# Editing a minibinder against a glycoside hydrolase

Picture a tyrosine on a strand, its ring lying beside a helix studded with alanines and acidic side chains. That is our landmark on the target, a glycoside hydrolase from Mycolicibacterium agri. Facing this surface is a three-helix minibinder of 66 residues. Every structure and every effect on binding here is computed rather than measured, a model's judgment of the interface.

The target: MQVDTILAARAVSAAFPEILDIGGVRSDPLKWHPHGLAIDVMIPNARSEEGKALGDSVLAYVLANAERFGVVHAIWRQTIYRPDGSKRVMKSRGSDTANHYDHVHVATKGGGYPSEGQTFLR

The starting binder: QTSFARNLNRFANSLLGGDMSLRALRIPQRNLLRLARATPDPDEARVYRQVARRYRRRAERVAAAQ

This is the structural model for those sequences.
């Protein structure tokens, strides 16, 4: 249960009523989901033009609010984005879900460590 | 300029630099205007509207070219 991750999930849900499902804590080889540091924003009809545009809008929203939500990266459509504006196309992992074509993955600092609540402006 | 405004404009610059259909331009415009209405922060609302206007103007140019 990490504060930044909860804040991001609540904000996305309120801002985008089209979003019906936001995944959180789950088993994963990487630390993000098991430690409550990430959400999966499931995009309805993600293969459609509307779904792609919705996912793009969610991505823009969380990156624009990266300081407020403590975002460290987001992944959408095989591309990892960081708050500093950088992005990188990732290697294919072999499926739409593994390549993030059906959800927007958002990773946070967590906020369970009060000293890590410093801003990452600048 | 706030980190919010800088970040939103960076994302918009990246998308608007590409070849976009009229529909691909109008959906983000609508979504940004919805965000502008929802935020209690008037400075954020202004930035959302400014970025939405960039999408609108690009869509007008695409429509005029057809």
């Amino acid at each position: 249960m990490q504060v930044d991750t909860i804040l991001a999930a609540r904000a996305v849900s309120a801002a985008f009523p089209e979003i019906l499902d936001i995944g959180g804590v789950r088993s994963d080889p990487l630390k993000w989901h098991p430690h409550g540091l990430a959400i999966d924003v499931m995009i309805p009809n993600a293969r459609s033009e509307e779904g792609k545009a919705l996912g793009d809008s969610v991505l823009a929203y969380v990156l624009a609010n990266a300081e407020r939500f403590g975002v460290v990266h987001a992944i959408w459509r095989q591309t990892i984005y960081r708050p500093d504006g950088s992005k990188r196309v990732m290697k294919s992992r072999g499926s739409d879900t593994a390549n993030h074509y059906d959800h927007v993955h958002v990773a946070t600092k967590g906020g369970g460590y009060p000293s890590e609540g410093q801003t990452f402006l600048r | 300029q706030t980190s919010f405004a800088r970040n939103l404009n960076r994302f918009a610059n990246s998308l608007l630099g590409g070849d976009m259909s009229l529909r691909a331009l109008r959906i983000p415009q609508r979504n940004l205007l919805r965000l502008a209405r929802a935020t209690p922060d008037p400075d954020e609302a202004r930035v959302y509207r400014q970025v939405a206007r960039r999408y609108r103007r690009r869509a007008e140019r695409v429509a005029a070219a057809q």

The binder's first helix lies along the target's A60, L63 and A64, near our landmark, Y81. Its second helix runs from the target's E50 and A53 toward A15 and E18. We take this design as the current lead, and build each variant on whichever design leads at the time.

## N7A, L8I and E60R

The prediction is that this variant binds less strongly than the current lead. In the lead, binder N7 hydrogen-bonds to the backbone of target L63, and binder L8 rests on target A64. Alanine cannot make that bond, but without a reliable pose for the variant, we cannot assign blame.

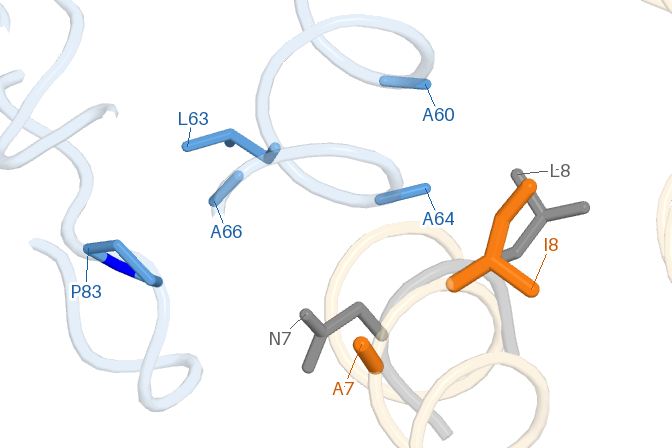
Binder edits N7A and L8I near target L63 and A64, with old side chains gray, new ones orange and target residues blue. Dashes in these pictures mark polar contacts in a single prediction; some don't hold up in repeat predictions, and the text doesn't count them.

## A38L

Should the binder carry A38L, its predicted affinity holds about steady. Leucine reaches target A15, where alanine has no lasting contact, yet that is not enough to change the lead.

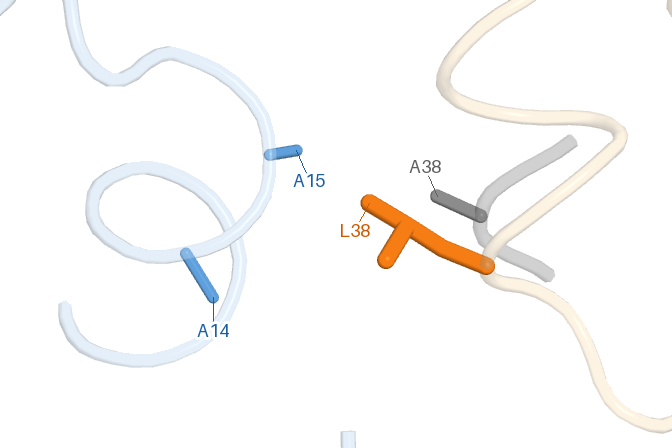
Binder edit A38L beside target A14 and A15.

## F11Y, E44S and Y48K

After these edits, computed affinity is far lower. The lead sets F11 against target A60 and pairs E44 with target R68. An added hydroxyl, a lost salt bridge or a new positive charge could each hurt, and the variant offers no dependable pose to tell us which.

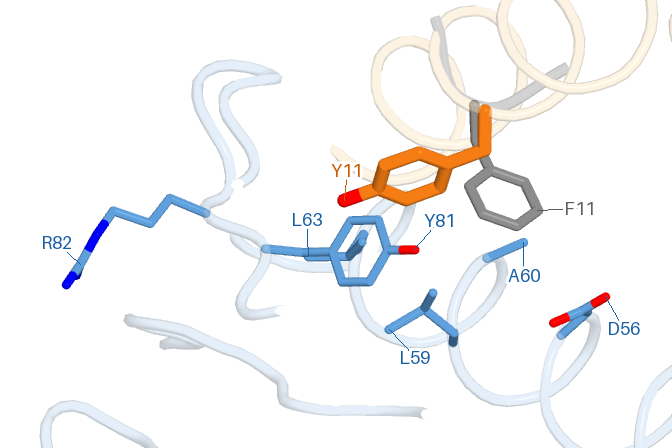
Binder edit F11Y, laid onto the earlier pose, near target D56, A60 and Y81.

## R10L

R10L makes for a better binder in the model, and becomes the current lead. Arginine's hydrogen bond to the backbone of target D84 goes, and leucine only grazes target G85. However, binder F11 now also meets G85, so the benefit may be indirect.

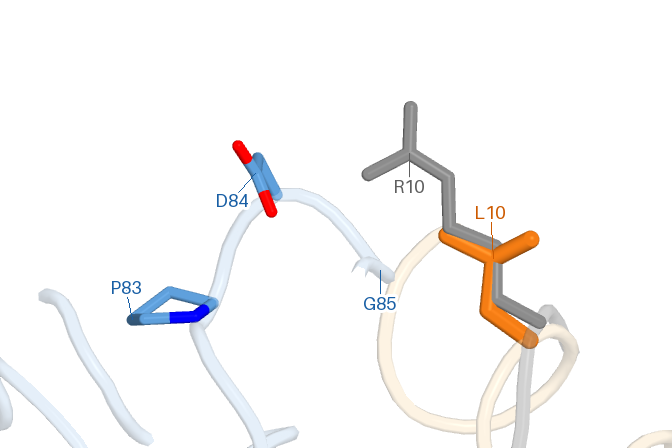
Binder edit R10L beside target P83, D84 and G85.

## S3R, L10R and P28I

The binder bearing these edits is predicted to stick far better than the current lead, and replaces it. Restored R10 bonds again to the backbone of target D84. Binder R3 lies against target E67, where serine made a hydrogen bond, and I28, like proline before it, touches target A53.

Notice that only S3R and P28I now separate us from the start. Arginine complements a nearby acid, and removing proline may steady the second helix, but we cannot divide the credit.

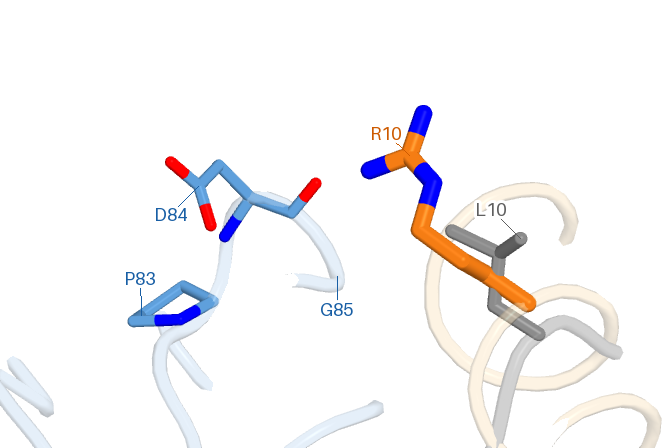
Binder edit L10R beside target D84 and G85.

## R3N, L8W and L35R

These edits make predicted binding far weaker, with no trustworthy pose. In the lead, L8 covers target A64, and L35 nestles against target F16 and Y61. Tryptophan may crowd the first spot, and arginine may bring an unwelcome charge to the second.

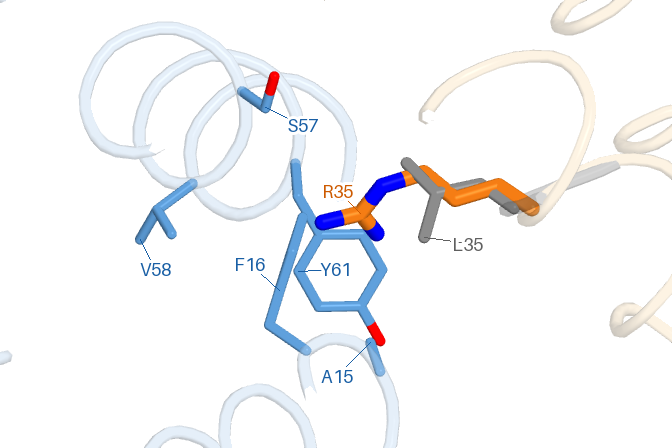
Binder edit L35R, laid onto the earlier pose, near target F16 and Y61.

## S14R, A38L and Y55F

It seems from the model that this variant binds far more strongly, so all three edits carry forward. Binder R14 trades serine's hydrogen bond with target K87 for one to the backbone of target G85, lying along K87 despite their like charges. Binder L38 meets target A15, while F55 makes no steady contact.

Elsewhere, binder L8 gains target A60 and binder F11 gains target D56. Perhaps the first helix sits more snugly, though no single edit can claim the gain.

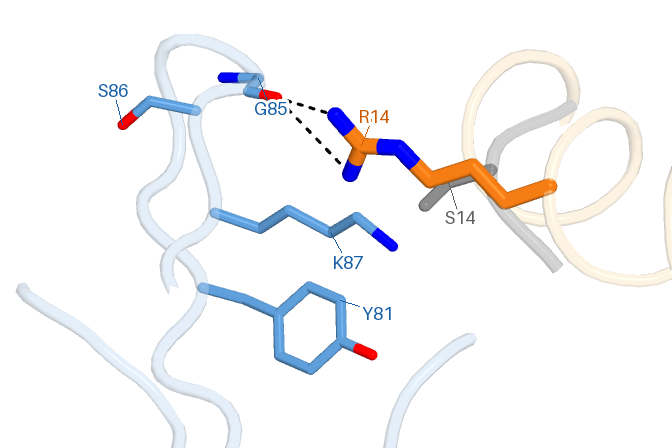
Binder edit S14R near target Y81, G85 and K87.

## F11L, R14K and R34S

With these edits, we expect affinity to fall. Binder L11 keeps target L59 and A60 but loses the ring's reach to D56, L63 and Y81. Binder K14 bonds to target Y81 instead of G85, and S34 gives up arginine's contacts, including a salt bridge to target E18. Thinner packing is one plausible cause.

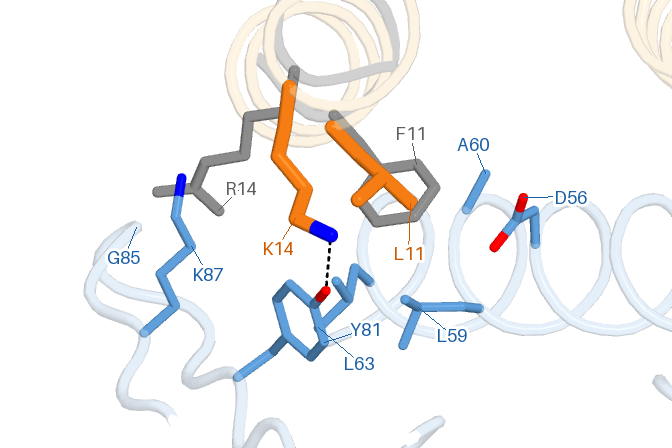
Binder edits F11L and R14K near target A60, Y81 and K87.

## N13D, L15M and R58A

After these edits, modelled affinity is about the same, and the lead stays. Binder positions 13 and 58 have no steady partner before or after, and M15 leans on target D56 as leucine does.

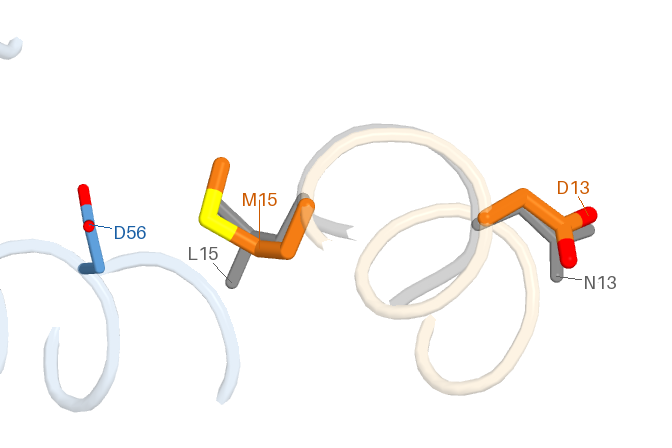
Binder edits L15M and N13D, with target D56.

## N13D, R14Q and R56E

This set makes for an essentially unchanged binder in the prediction. Binder Q14 keeps both the backbone bond to target G85 and the contact with target K87, while the other edits stay off the interface. We can infer that position 14 need not be positively charged.

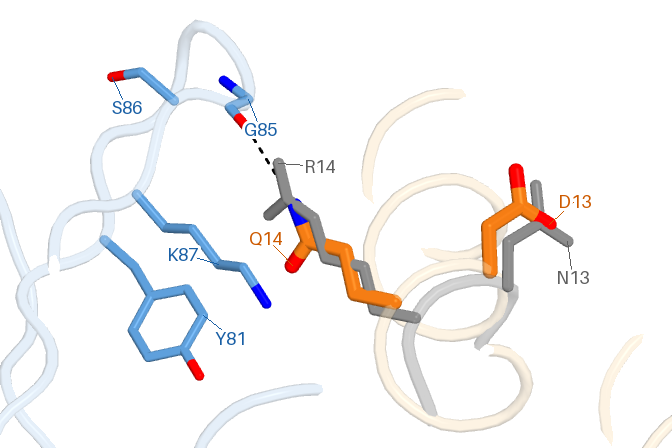
Binder edits R14Q and N13D, with target G85 and K87.

## R14N, I28M and N31P

This variant is computed to stick far worse than the current lead. The shorter N14 bonds to target K87 instead of G85, and M28 spreads from target A53 onto D56 and S57. Binder P31 loses the hydrogen bond to target S57 and the contact with target F16. Proline may also distort the helix, though its effect is not isolated.

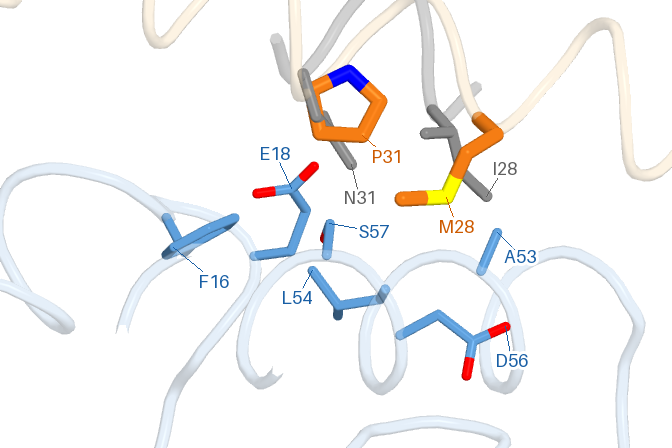
Binder edits N31P and I28M near target F16, A53 and S57.

## N13D, L15M and I28L

These edits leave predicted binding much as it is. Binder L28 keeps target A53 and adds S57, and binder M15 stays on target D56. Binder F11 slips away from target L59, L63 and Y81, so apparently not every contact of that ring is essential.

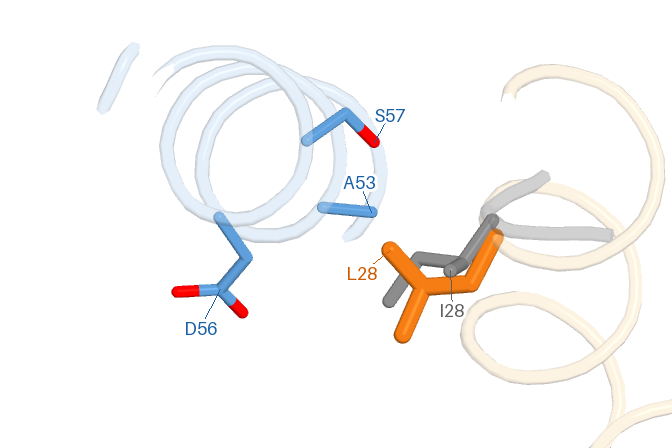
Binder edit I28L near target A53 and S57.

## I28S

The I28S variant appears, in the model, to bind about as strongly as the current lead. Serine lets go of target A53 and merely brushes S57. Hydrophobic bulk therefore seems dispensable here, and if P28I helps, removing proline may be the reason.

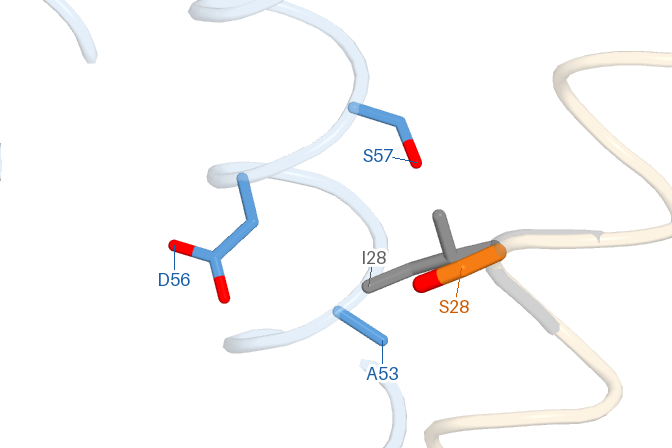
Binder edit I28S near target A53, D56 and S57.

## F11W, L15R and L35D

Should the binder carry these edits, its predicted affinity falls sharply, and no convincing pose emerges. Tryptophan may be too large for the patch around target A60, and aspartate seems a poor replacement for leucine against target F16 and Y61. Binder R15 could in principle pair with target D56, but we cannot check.

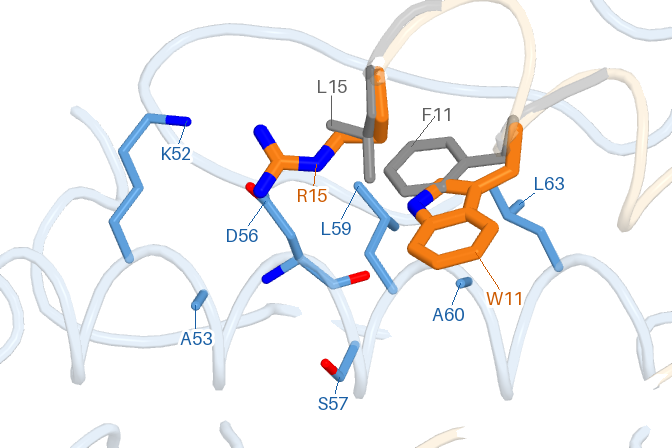
Binder edits F11W and L15R, laid onto the earlier pose, near target D56 and A60.

## L15I

After L15I, computed affinity is roughly the same. Isoleucine rests on target D56 as leucine does, suggesting that this contact is not particular about branching.

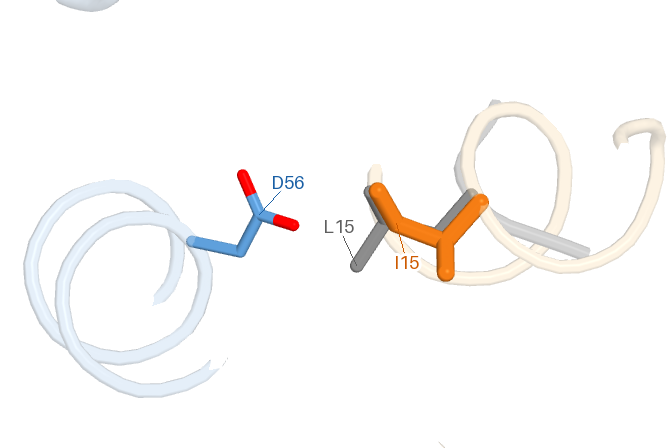
Binder edit L15I beside target D56.

## R10K, L15H and R34N

Together these make for a binder of about equal predicted strength. Binder K10 adds a backbone hydrogen bond to target G85, and H15 stays on target D56. Binder N34 loses arginine's hold on target A15, P17 and E18. Either those contacts contribute little, or the other edits compensate.

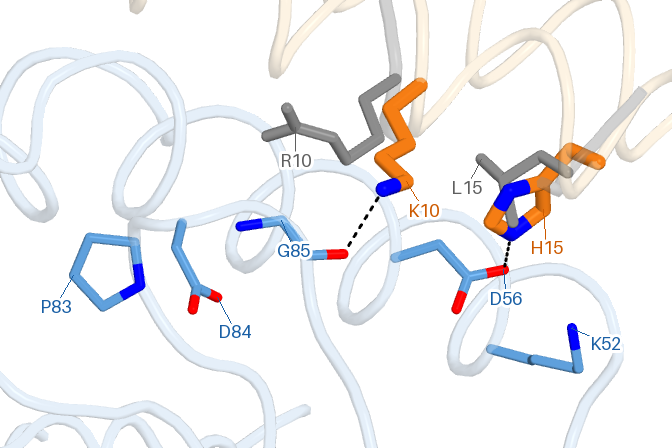
Binder edits R10K and L15H near target G85 and D56.

## A24Q

The binder bearing A24Q is expected to stick about as well as the current lead. Glutamine settles against target E49 and A53, which alanine hardly reaches. Again, more contact brings no clear gain.

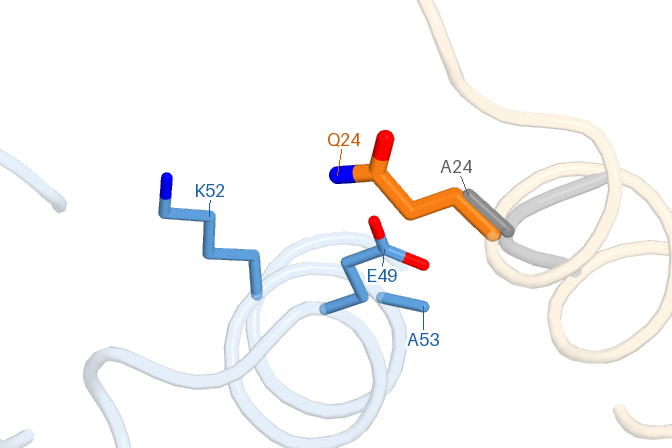
Binder edit A24Q near target E49 and A53.

## L8I, F11Y and I27H

These edits make modelled binding far weaker. Binder I8 keeps target A64 but loses A60, and H27 keeps isoleucine's partners, target E50 and A53. Binder Y11 retains the ring's contacts and adds a hydrogen bond to target D56, while binder R14 shifts its bond from target G85 to Y81.

The contacts alone do not explain so large a drop. Burying polar groups may be costly, and both L8I and F11Y also appear in earlier variants predicted to be weaker.

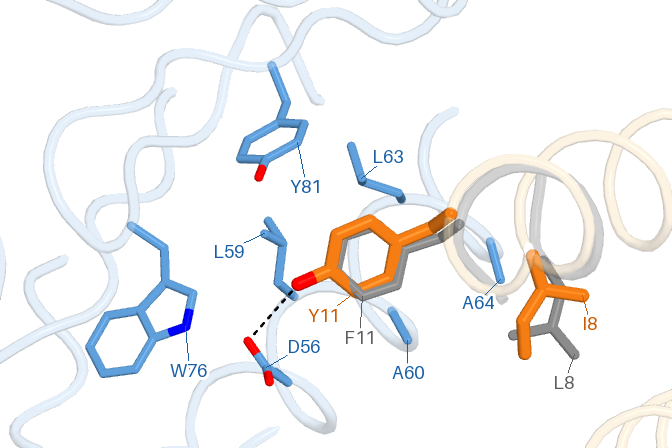
Binder edits F11Y and L8I near target D56, A60, A64 and Y81.

## E44T

The E44T variant seems, by prediction, to bind about as strongly as the current lead. In this lead, E44 only skims target N65 and R68, so there is probably little to lose when threonine falls out of reach.

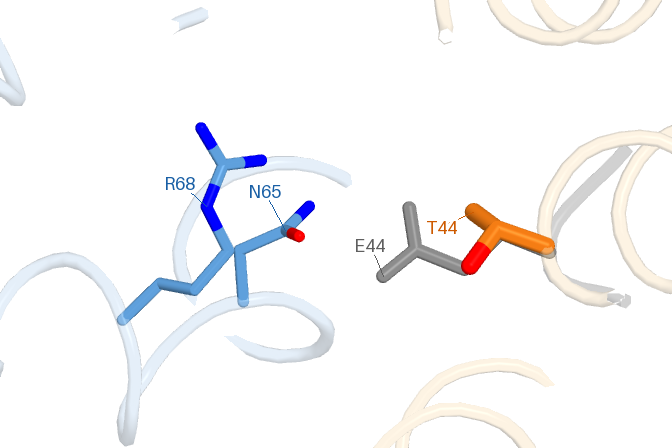
Binder edit E44T near target N65 and R68.

## The resulting design

The best design overall is the variant that adds S14R, A38L and Y55F to the earlier S3R and P28I. It has a confidently modelled interface and is predicted to bind far better than the start.

Its sequence: QTRFARNLNRFANRLLGGDMSLRALRIIQRNLLRLARLTPDPDEARVYRQVARRFRRRAERVAAAQ

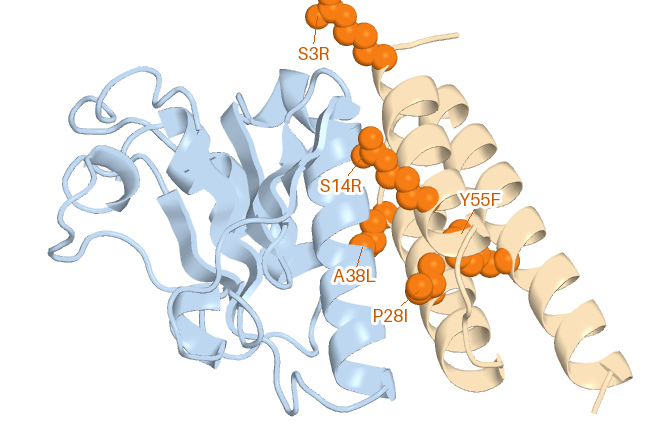
The whole final complex, with the target pale blue, the binder pale orange and side chains that differ from the start as orange spheres.

## What this target wants

The predictions favor a nonpolar center: binder L8 over target A60 and A64, binder F11 between that helix and target Y81, and binder L35 against target F16 and Y61. Every variant that alters one of these fares worse, though always alongside other edits.

Around that center, they favor hydrogen bonds from binder N7 to the backbone of target L63, from binder N31 to target S57, and from a long polar side chain at binder position 14, arginine or glutamine, to the backbone of target G85. Binder positions 10, 15, 24, 28 and 44 allow more freedom, and the salt bridge from R34 appears negotiable.

They disfavor designs with proline inside the binder's second helix, charge at position 35, or a changed size, shape or polarity at positions 8 and 11. And an added contact does not, by itself, promise stronger predicted binding.